# Fitting a helical minibinder to ribonuclease VapC

This site on the bacterial ribonuclease VapC posed a problem of mixed chemistry. Its helices and loops placed nonpolar side chains among acids, lysines and exposed backbone groups, so a binder had to cover greasy surface without stranding polar groups away from water.

Target sequence: MKNNSLIYLLDTNVCIMYLKGKSLSINHHLDNLEPEKIAVCSVVKAELFYGSMRSNNLQKAIAVQKIFIEQFVSLPFDDECAENYGKIRADLANSGTPISSNDIQIASIALVNNLILVTHNVREFKRVKGLQIEDWEIV

Starting minibinder, 84 residues: SIAERLLEKVIELAQEIVRVLKRDPKKAEKLARQLKLLVRALKDDDDDDDDDDDDDVDDIIIDLAPRLVNKVFFIREKYRRRNQ

Co-folded model of the target and the binder:
Amino acid sequence: MKNNSLIYLLDTNVCIMYLKGKSLSINHHLDNLEPEKIAVCSVVKAELFYGSMRSNNLQKAIAVQKIFIEQFVSLPFDDECAENYGKIRADLANSGTPISSNDIQIASIALVNNLILVTHNVREFKRVKGLQIEDWEIV
Amino acid sequence: SIAERLLEKVIELAQEIVRVLKRDPKKAEKLARQLKLLVRALKDDDDDDDDDDDDDVDDIIIDLAPRLVNKVFFIREKYRRRNQ
């Protein structure tokens, strides 16, 4: 069974905006939620670690990023997600509205785990049928 | 420098808080009180001098550590309310 406490899955940009303190609204949402309600998936972590590995002080960058990431539930892109990914990608191709592979992977994780995806990229993610979306950058 | 040593200690303490946050919130609270003091000491060093070549990582942890402290207190207050 999936984690009964989980509600939200964060996309990469939401994580970056929180880390850099760029959005009071994102900070307010995250600061008022128990960490067990929030997931950060392996696809998002991969994108964040790529950024850290490019830092002039990569050991410190990795340590600081892990302080953020390790507060939350980690979700993998597993075989159930892979099956869902195939369905989503085929549907989007048939409708002529493709989105990036990483975004499809993130959407598949949210759908399989019945989570609300937190993203500012509402226009693209709305193309995924059944995906629940919240935009925490709206004041 | 003193600021660099404080920042390293802030990072180490924040890492330990995150490791214990779920399984031992009482210990996390004790560590958060220590982290709060270190963050105050770090902020008494009045600003970055622009002569450091620092990337934004130091700015991230300076902002993140107080939010982690507040998160620990938020979690502890919720448990206190639930148990009363």

All structures and outcomes described here were predicted by a structural model and, though plausible, remain untested by experiment. Each variant was built on the best design so far and compared with it, and only replacements that improved on it were carried forward.

## Ile11Thr + Ala14Ser

If Ile11Thr + Ala14Ser were made, the model predicted, binding would probably be compromised. In the binder's first helix, Ile11 had rested against target Lys60 and Val64, whereas threonine only grazed target Ala63 and Ile67. Ser14 kept alanine's contact with target Ile67, but binder Asp56 lost its salt bridge to target Lys20. Hydroxyl groups may have suited this largely nonpolar patch poorly.

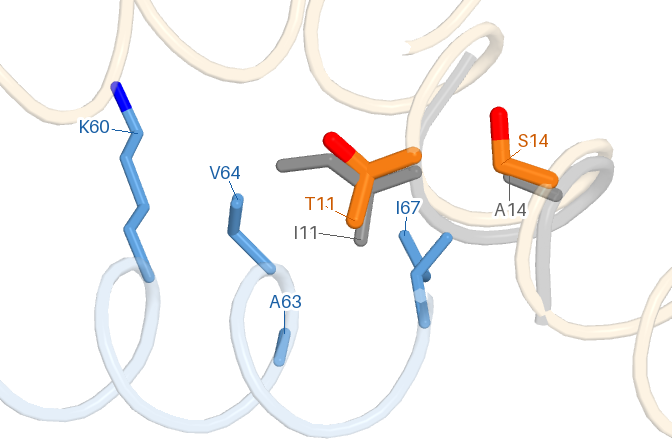
Ile11Thr + Ala14Ser, with old side chains gray, new ones orange, and target Lys60, Ala63, Val64 and Ile67 blue. Dashes in these pictures mark polar contacts in a single prediction; the text goes by what most predictions agree on, which may be fewer bonds.

## Arg67Lys + Lys71Arg

Arg67Lys + Lys71Arg was flagged for a predicted gain in affinity and was carried forward. In the binder's third helix, Lys71 had hydrogen-bonded to the backbone of target Leu30, Asp31 and Leu33. Arginine kept the Leu30 bond, formed a salt bridge with Asp31 and hydrogen-bonded to target Tyr18 and Gln71. Binder Lys67 still reached target Tyr18 and Asn27. Arginine's broad guanidinium group plausibly linked this polar cluster better, though neither replacement was tested alone.

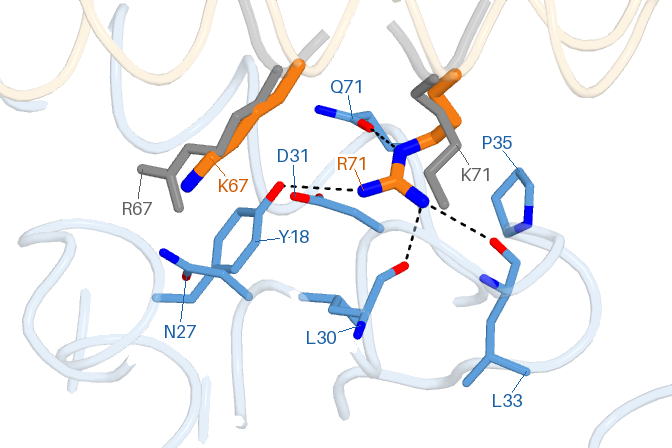
Arg67Lys + Lys71Arg beside target Tyr18, Asn27, Leu30, Asp31 and Gln71.

## Glu16Gln + Lys22Arg

In this model, Glu16Gln + Lys22Arg appeared to leave the binder better at binding, and both first-helix replacements were kept. Binder Lys22 had only brushed target Gln71, Phe72 and Val73. Arginine settled against target Pro35, while binder Leu21 gained contact with target Gln71. Binder position 16 had no lasting partner before or after, so any contribution from it was presumably indirect.

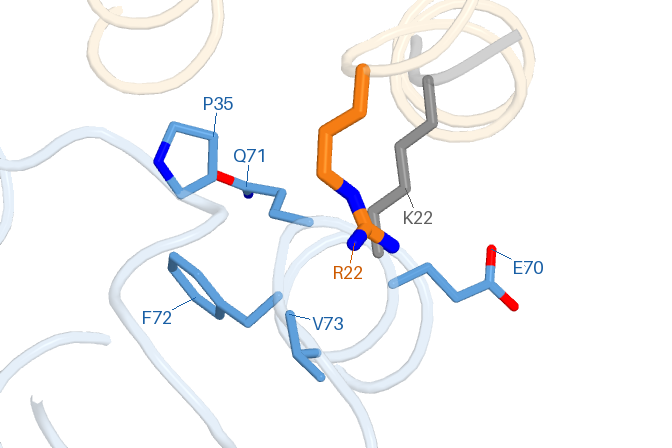
Lys22Arg near target Pro35, Gln71, Phe72 and Val73.

## Val57Gln + Ile75Asn

The binder was altered by Val57Gln + Ile75Asn, and its predicted grip loosened. In the third helix, Gln57 touched target Lys60 and Ala61 as valine had, but Asn75 gave up isoleucine's contact with target Pro35. Binder Phe74 also lost target Asn32 and Leu33. Reduced nonpolar packing there may have outweighed the contacts gained elsewhere.

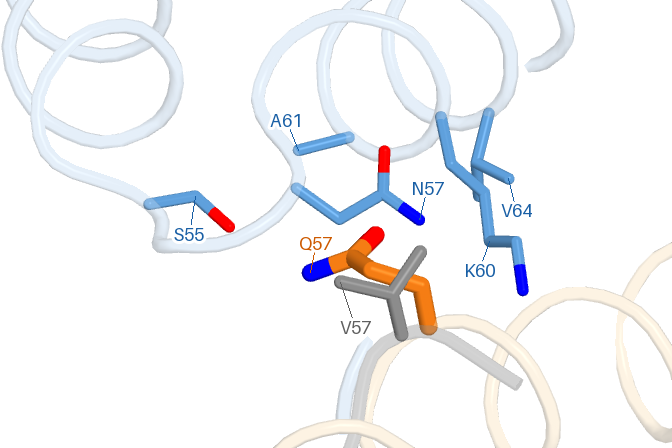
Val57Gln beside target Lys60, Ala61 and Val64.

## Lys67Glu + Lys78Gln

Predicted binding under Lys67Glu + Lys78Gln was severely impaired. Binder Lys67 had hydrogen-bonded to target Asn27 and the Tyr18 backbone, and binder Lys78, farther along the third helix, had paired with target Glu34. The variant could not be placed reliably, so its contacts were unknown. Glutamate could not have donated those hydrogen bonds and may have been repelled by target Asp31.

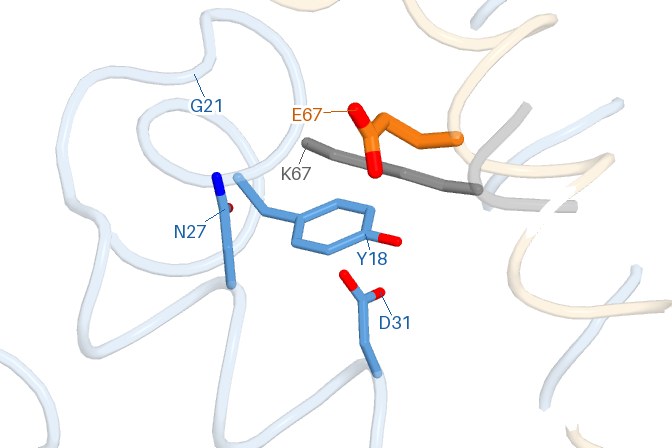
Lys67Glu laid onto the earlier design's pose, near target Tyr18, Asn27 and Asp31.

## Leu21Arg + Ile60Met

If Leu21Arg + Ile60Met were made, binding would be expected to suffer greatly. Binder Leu21 had lain against target Gln71, and binder Ile60, in the third helix, against target Leu19 and Val64. No trustworthy arrangement of the complex emerged. Either the new charge or methionine's longer, more flexible chain could have disrupted the fit.

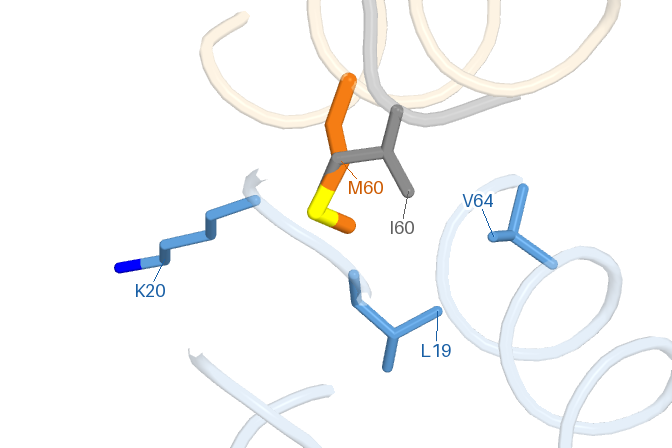
Ile60Met near target Leu19, Lys20 and Val64.

## Phe74Tyr + Ile75Val

Phe74Tyr + Ile75Val was flagged as making little difference to predicted affinity. Tyrosine kept the ring's contacts with target Asn32, Leu33 and Glu34 and added a hydrogen bond to the Asn32 backbone, while valine still covered target Pro35. Binder Lys78 lost its salt bridge. These conservative replacements seemed to preserve the packing, and were not retained.

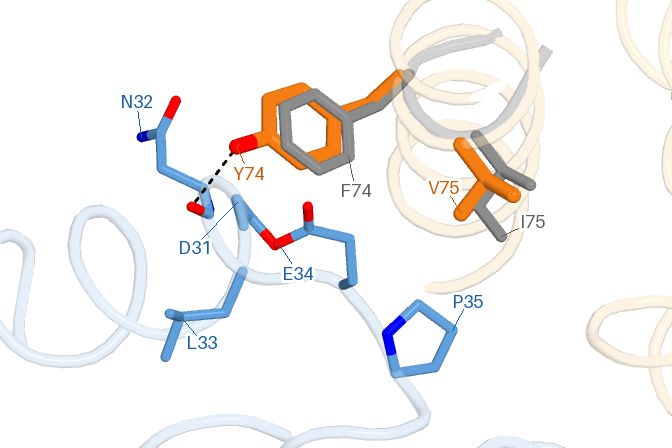
Phe74Tyr + Ile75Val beside target Asn32, Leu33, Glu34 and Pro35.

## Leu21Glu + Phe74Ile

In this model, Leu21Glu + Phe74Ile appeared to leave the binder far worse at binding. A charge replaced the leucine beside target Gln71, and a branched chain replaced the ring lying across target Asn32, Leu33 and Glu34. Without a dependable structure, the cause stayed uncertain, although this result echoed the earlier variant with a charge at binder position 21.

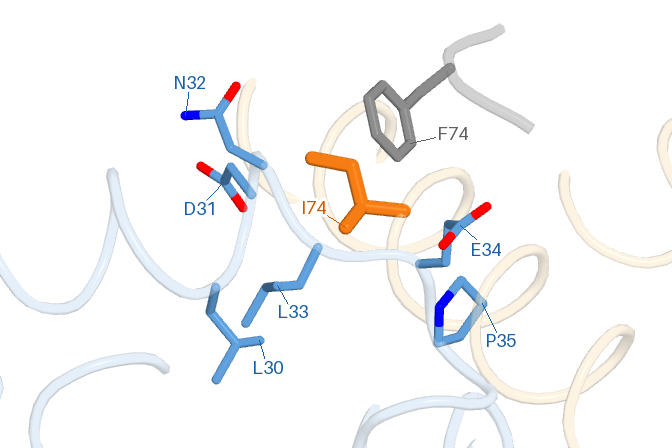
Phe74Ile laid onto the earlier design's pose, near target Asn32, Leu33 and Glu34.

## Gln15Phe + Ile60Tyr

The binder was altered by Gln15Phe + Ile60Tyr, and its modelled grip loosened sharply. Binder Gln15, in the first helix, had contacted target Ile67, while binder Ile60 had met target Leu19 and Val64. The aromatic rings may have been too bulky, but the model found no convincing placement from which to judge.

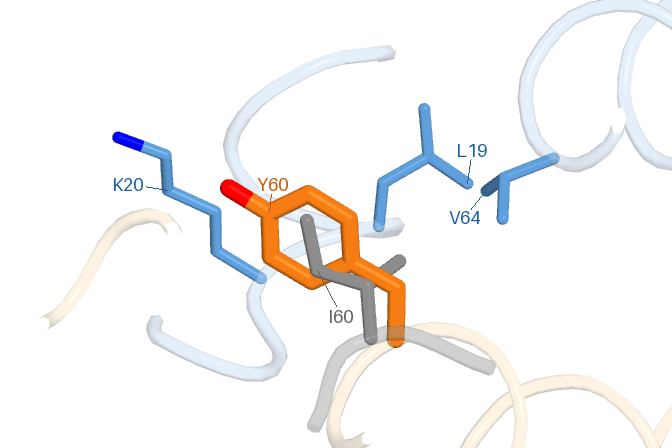
Ile60Tyr near target Leu19, Lys20 and Val64.

## Arg22Met + Ile60Lys

Computed binding under Arg22Met + Ile60Lys was greatly impaired. Binder Met22 touched target Glu36 in place of Pro35. The new lysine merely skimmed target Leu19, Lys20 and Val64, and binder Leu64 also lost Leu19. A positive charge was probably a poor substitute for isoleucine on a nonpolar patch bordered by a target lysine.

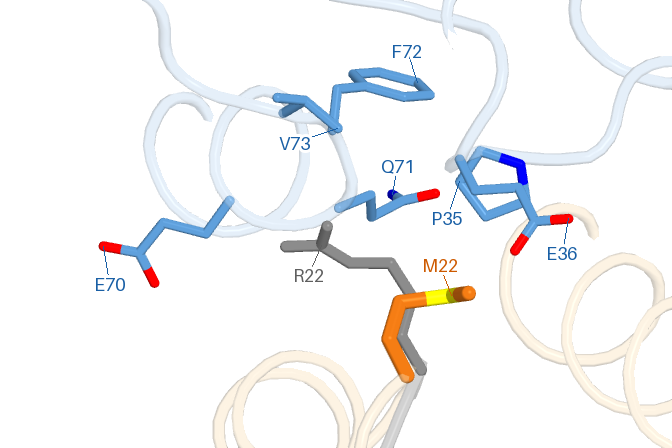
Arg22Met near target Pro35, Glu36 and Gln71.

## Leu7Lys + Ile11Leu

If Leu7Lys + Ile11Leu were made, the model predicted, binding would probably be badly compromised. In the binder's first helix, Lys7 lost leucine's faint contact with target Lys60, while Leu11 sat more firmly on target Ala63 and Ile67 than isoleucine had. These contacts did not explain so large a loss.

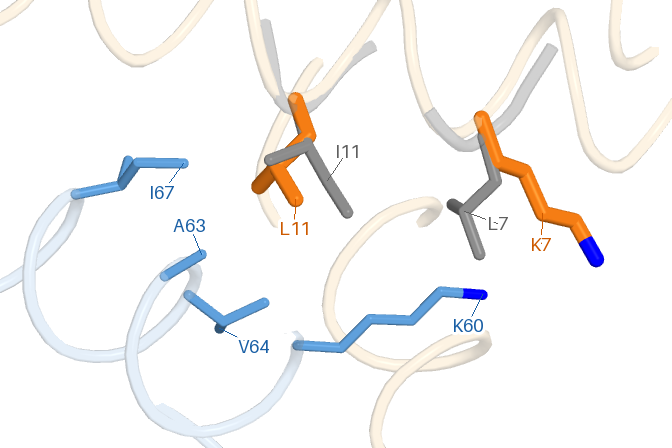
Leu7Lys + Ile11Leu near target Lys60, Ala63, Val64 and Ile67.

## Lys67Tyr + Lys78Glu

Lys67Tyr + Lys78Glu was flagged for a large predicted loss of affinity. It removed the lysines that had engaged target Tyr18, Asn27 and Glu34, and the resulting complex was too uncertain to interpret. Tyrosine may have crowded its site, and glutamate may have turned attraction to Glu34 into repulsion.

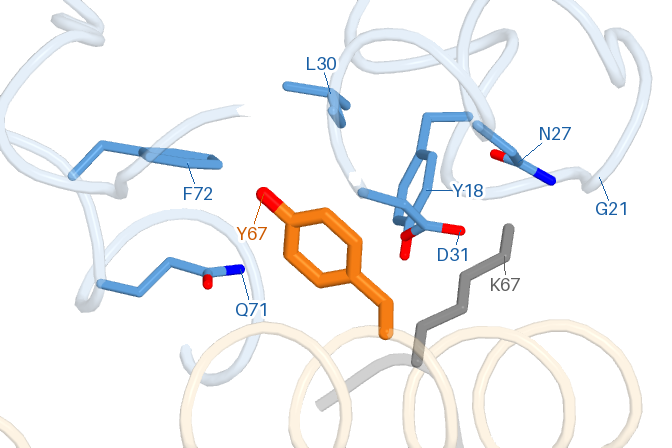
Lys67Tyr near target Tyr18, Asn27 and Asp31.

## Leu7Phe + Asp58Glu

In this model, Leu7Phe + Asp58Glu appeared to leave binding no better or worse, and was set aside. Binder Phe7 found no steady partner. In the third helix, Glu58 lost aspartate's salt bridge to target Lys60, while binder Ile11 regained target Val64. The bridge seemed dispensable, or its loss was offset.

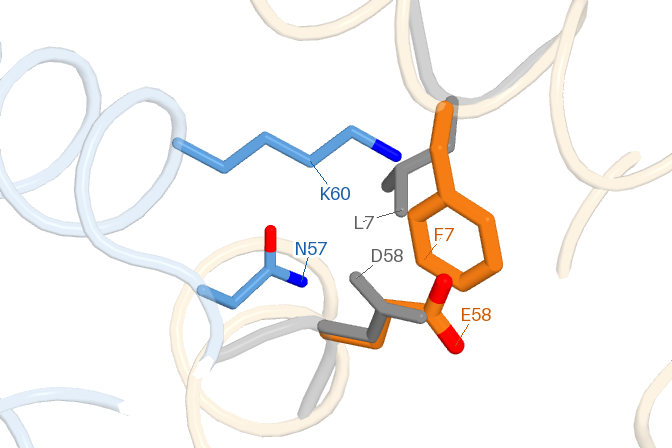
Leu7Phe + Asp58Glu near target Asn57 and Lys60.

## Val57Ile + Lys78Leu

The binder was altered by Val57Ile + Lys78Leu, and its predicted grip stayed about as it was, so neither was kept. Binder Ile57 added target Asn57 and Val64 to valine's contacts, while Leu78 touched target Glu34 without a salt bridge. This tolerance suggested that binder position 67 had mattered in the earlier losses involving Lys78.

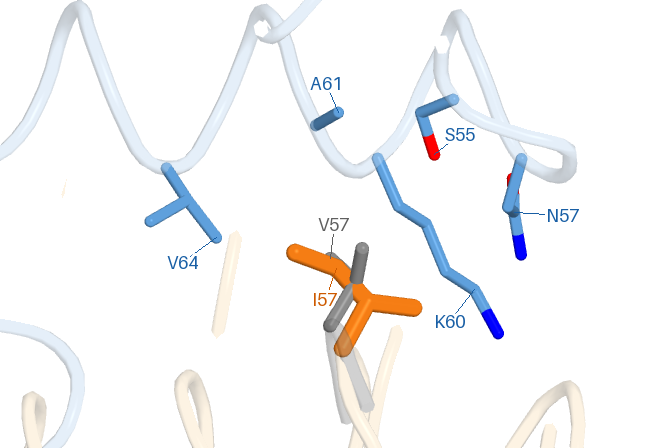
Val57Ile beside target Asn57, Lys60, Ala61 and Val64.

## Gln15Leu + Val18Ala

Predicted binding under Gln15Leu + Val18Ala was improved, and this became the best design so far. In the binder's first helix, Leu15 reached target Lys66 as well as Ile67. Ala18 kept target Ile67 and Glu70 but released Gln71, and binder Arg19 gained a salt bridge to Glu70. A greasier side chain next to a smaller one may have let the helix seat better.

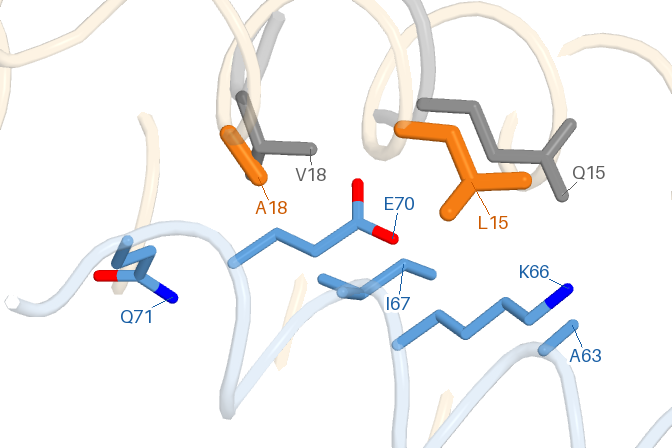
Gln15Leu + Val18Ala beside target Lys66, Ile67, Glu70 and Gln71.

## Val72Ala + Phe74Met

If Val72Ala + Phe74Met were made, binding would be expected to remain much the same, and the pair was not adopted. Binder position 72, in the third helix, made no sustained contact either way. Phe74 had by then covered target Asn32 and Leu33, and methionine retained Asn32, suggesting that a ring was not essential.

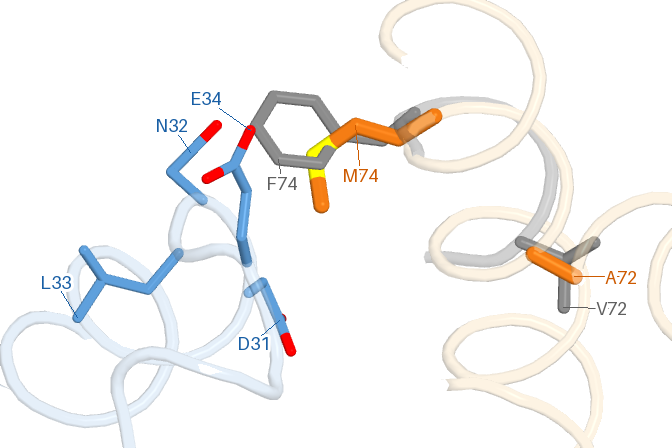
Val72Ala + Phe74Met near target Asp31, Asn32, Leu33 and Glu34.

## What the target wanted from a binder

The best design overall combined Gln15Leu + Glu16Gln + Val18Ala + Lys22Arg + Arg67Lys + Lys71Arg. It was predicted to bind far better than the start, and its interface was modelled with confidence.

Final sequence: SIAERLLEKVIELALQIARVLRRDPKKAEKLARQLKLLVRALKDDDDDDDDDDDDDVDDIIIDLAPKLVNRVFFIREKYRRRNQ

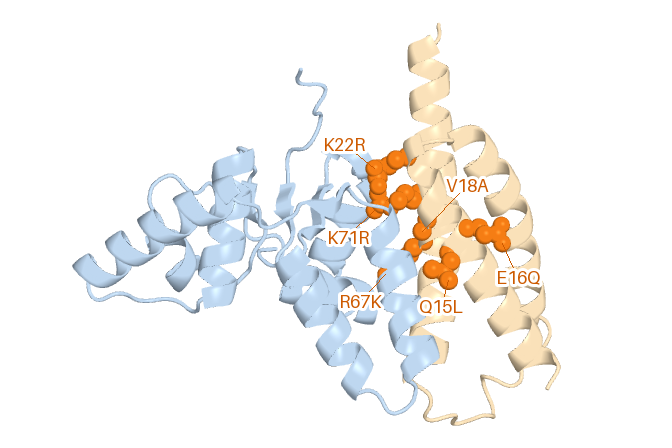
The final complex, with the target pale blue, the binder pale orange and side chains that differ from the start as orange spheres.

The predictions favored nonpolar side chains over target Leu19, Val64 and Ile67, supplied by binder Ala14, Leu15, Ala18, Ile60, Ile61 and Leu64. Binder Leu21 and Ile75 likewise covered target Pro35. Valine was tolerated at binder position 75, as were tyrosine and methionine at 74.

Around this packing, the predictions favored basic side chains. Binder Arg71 engaged target Asp31 and nearby backbone, Arg22 the backbone of target Gln71 and Phe72, Arg19 target Glu70, and Lys67 target Tyr18. The salt bridges from binder Asp58 and Lys78 seemed more negotiable.

The predictions disfavored variants that replaced binder Ile11 or Ile60, charged position 21, put asparagine at 75, or put glutamate or tyrosine at 67. Because replacements always came in pairs, each of these single-position preferences remained an inference.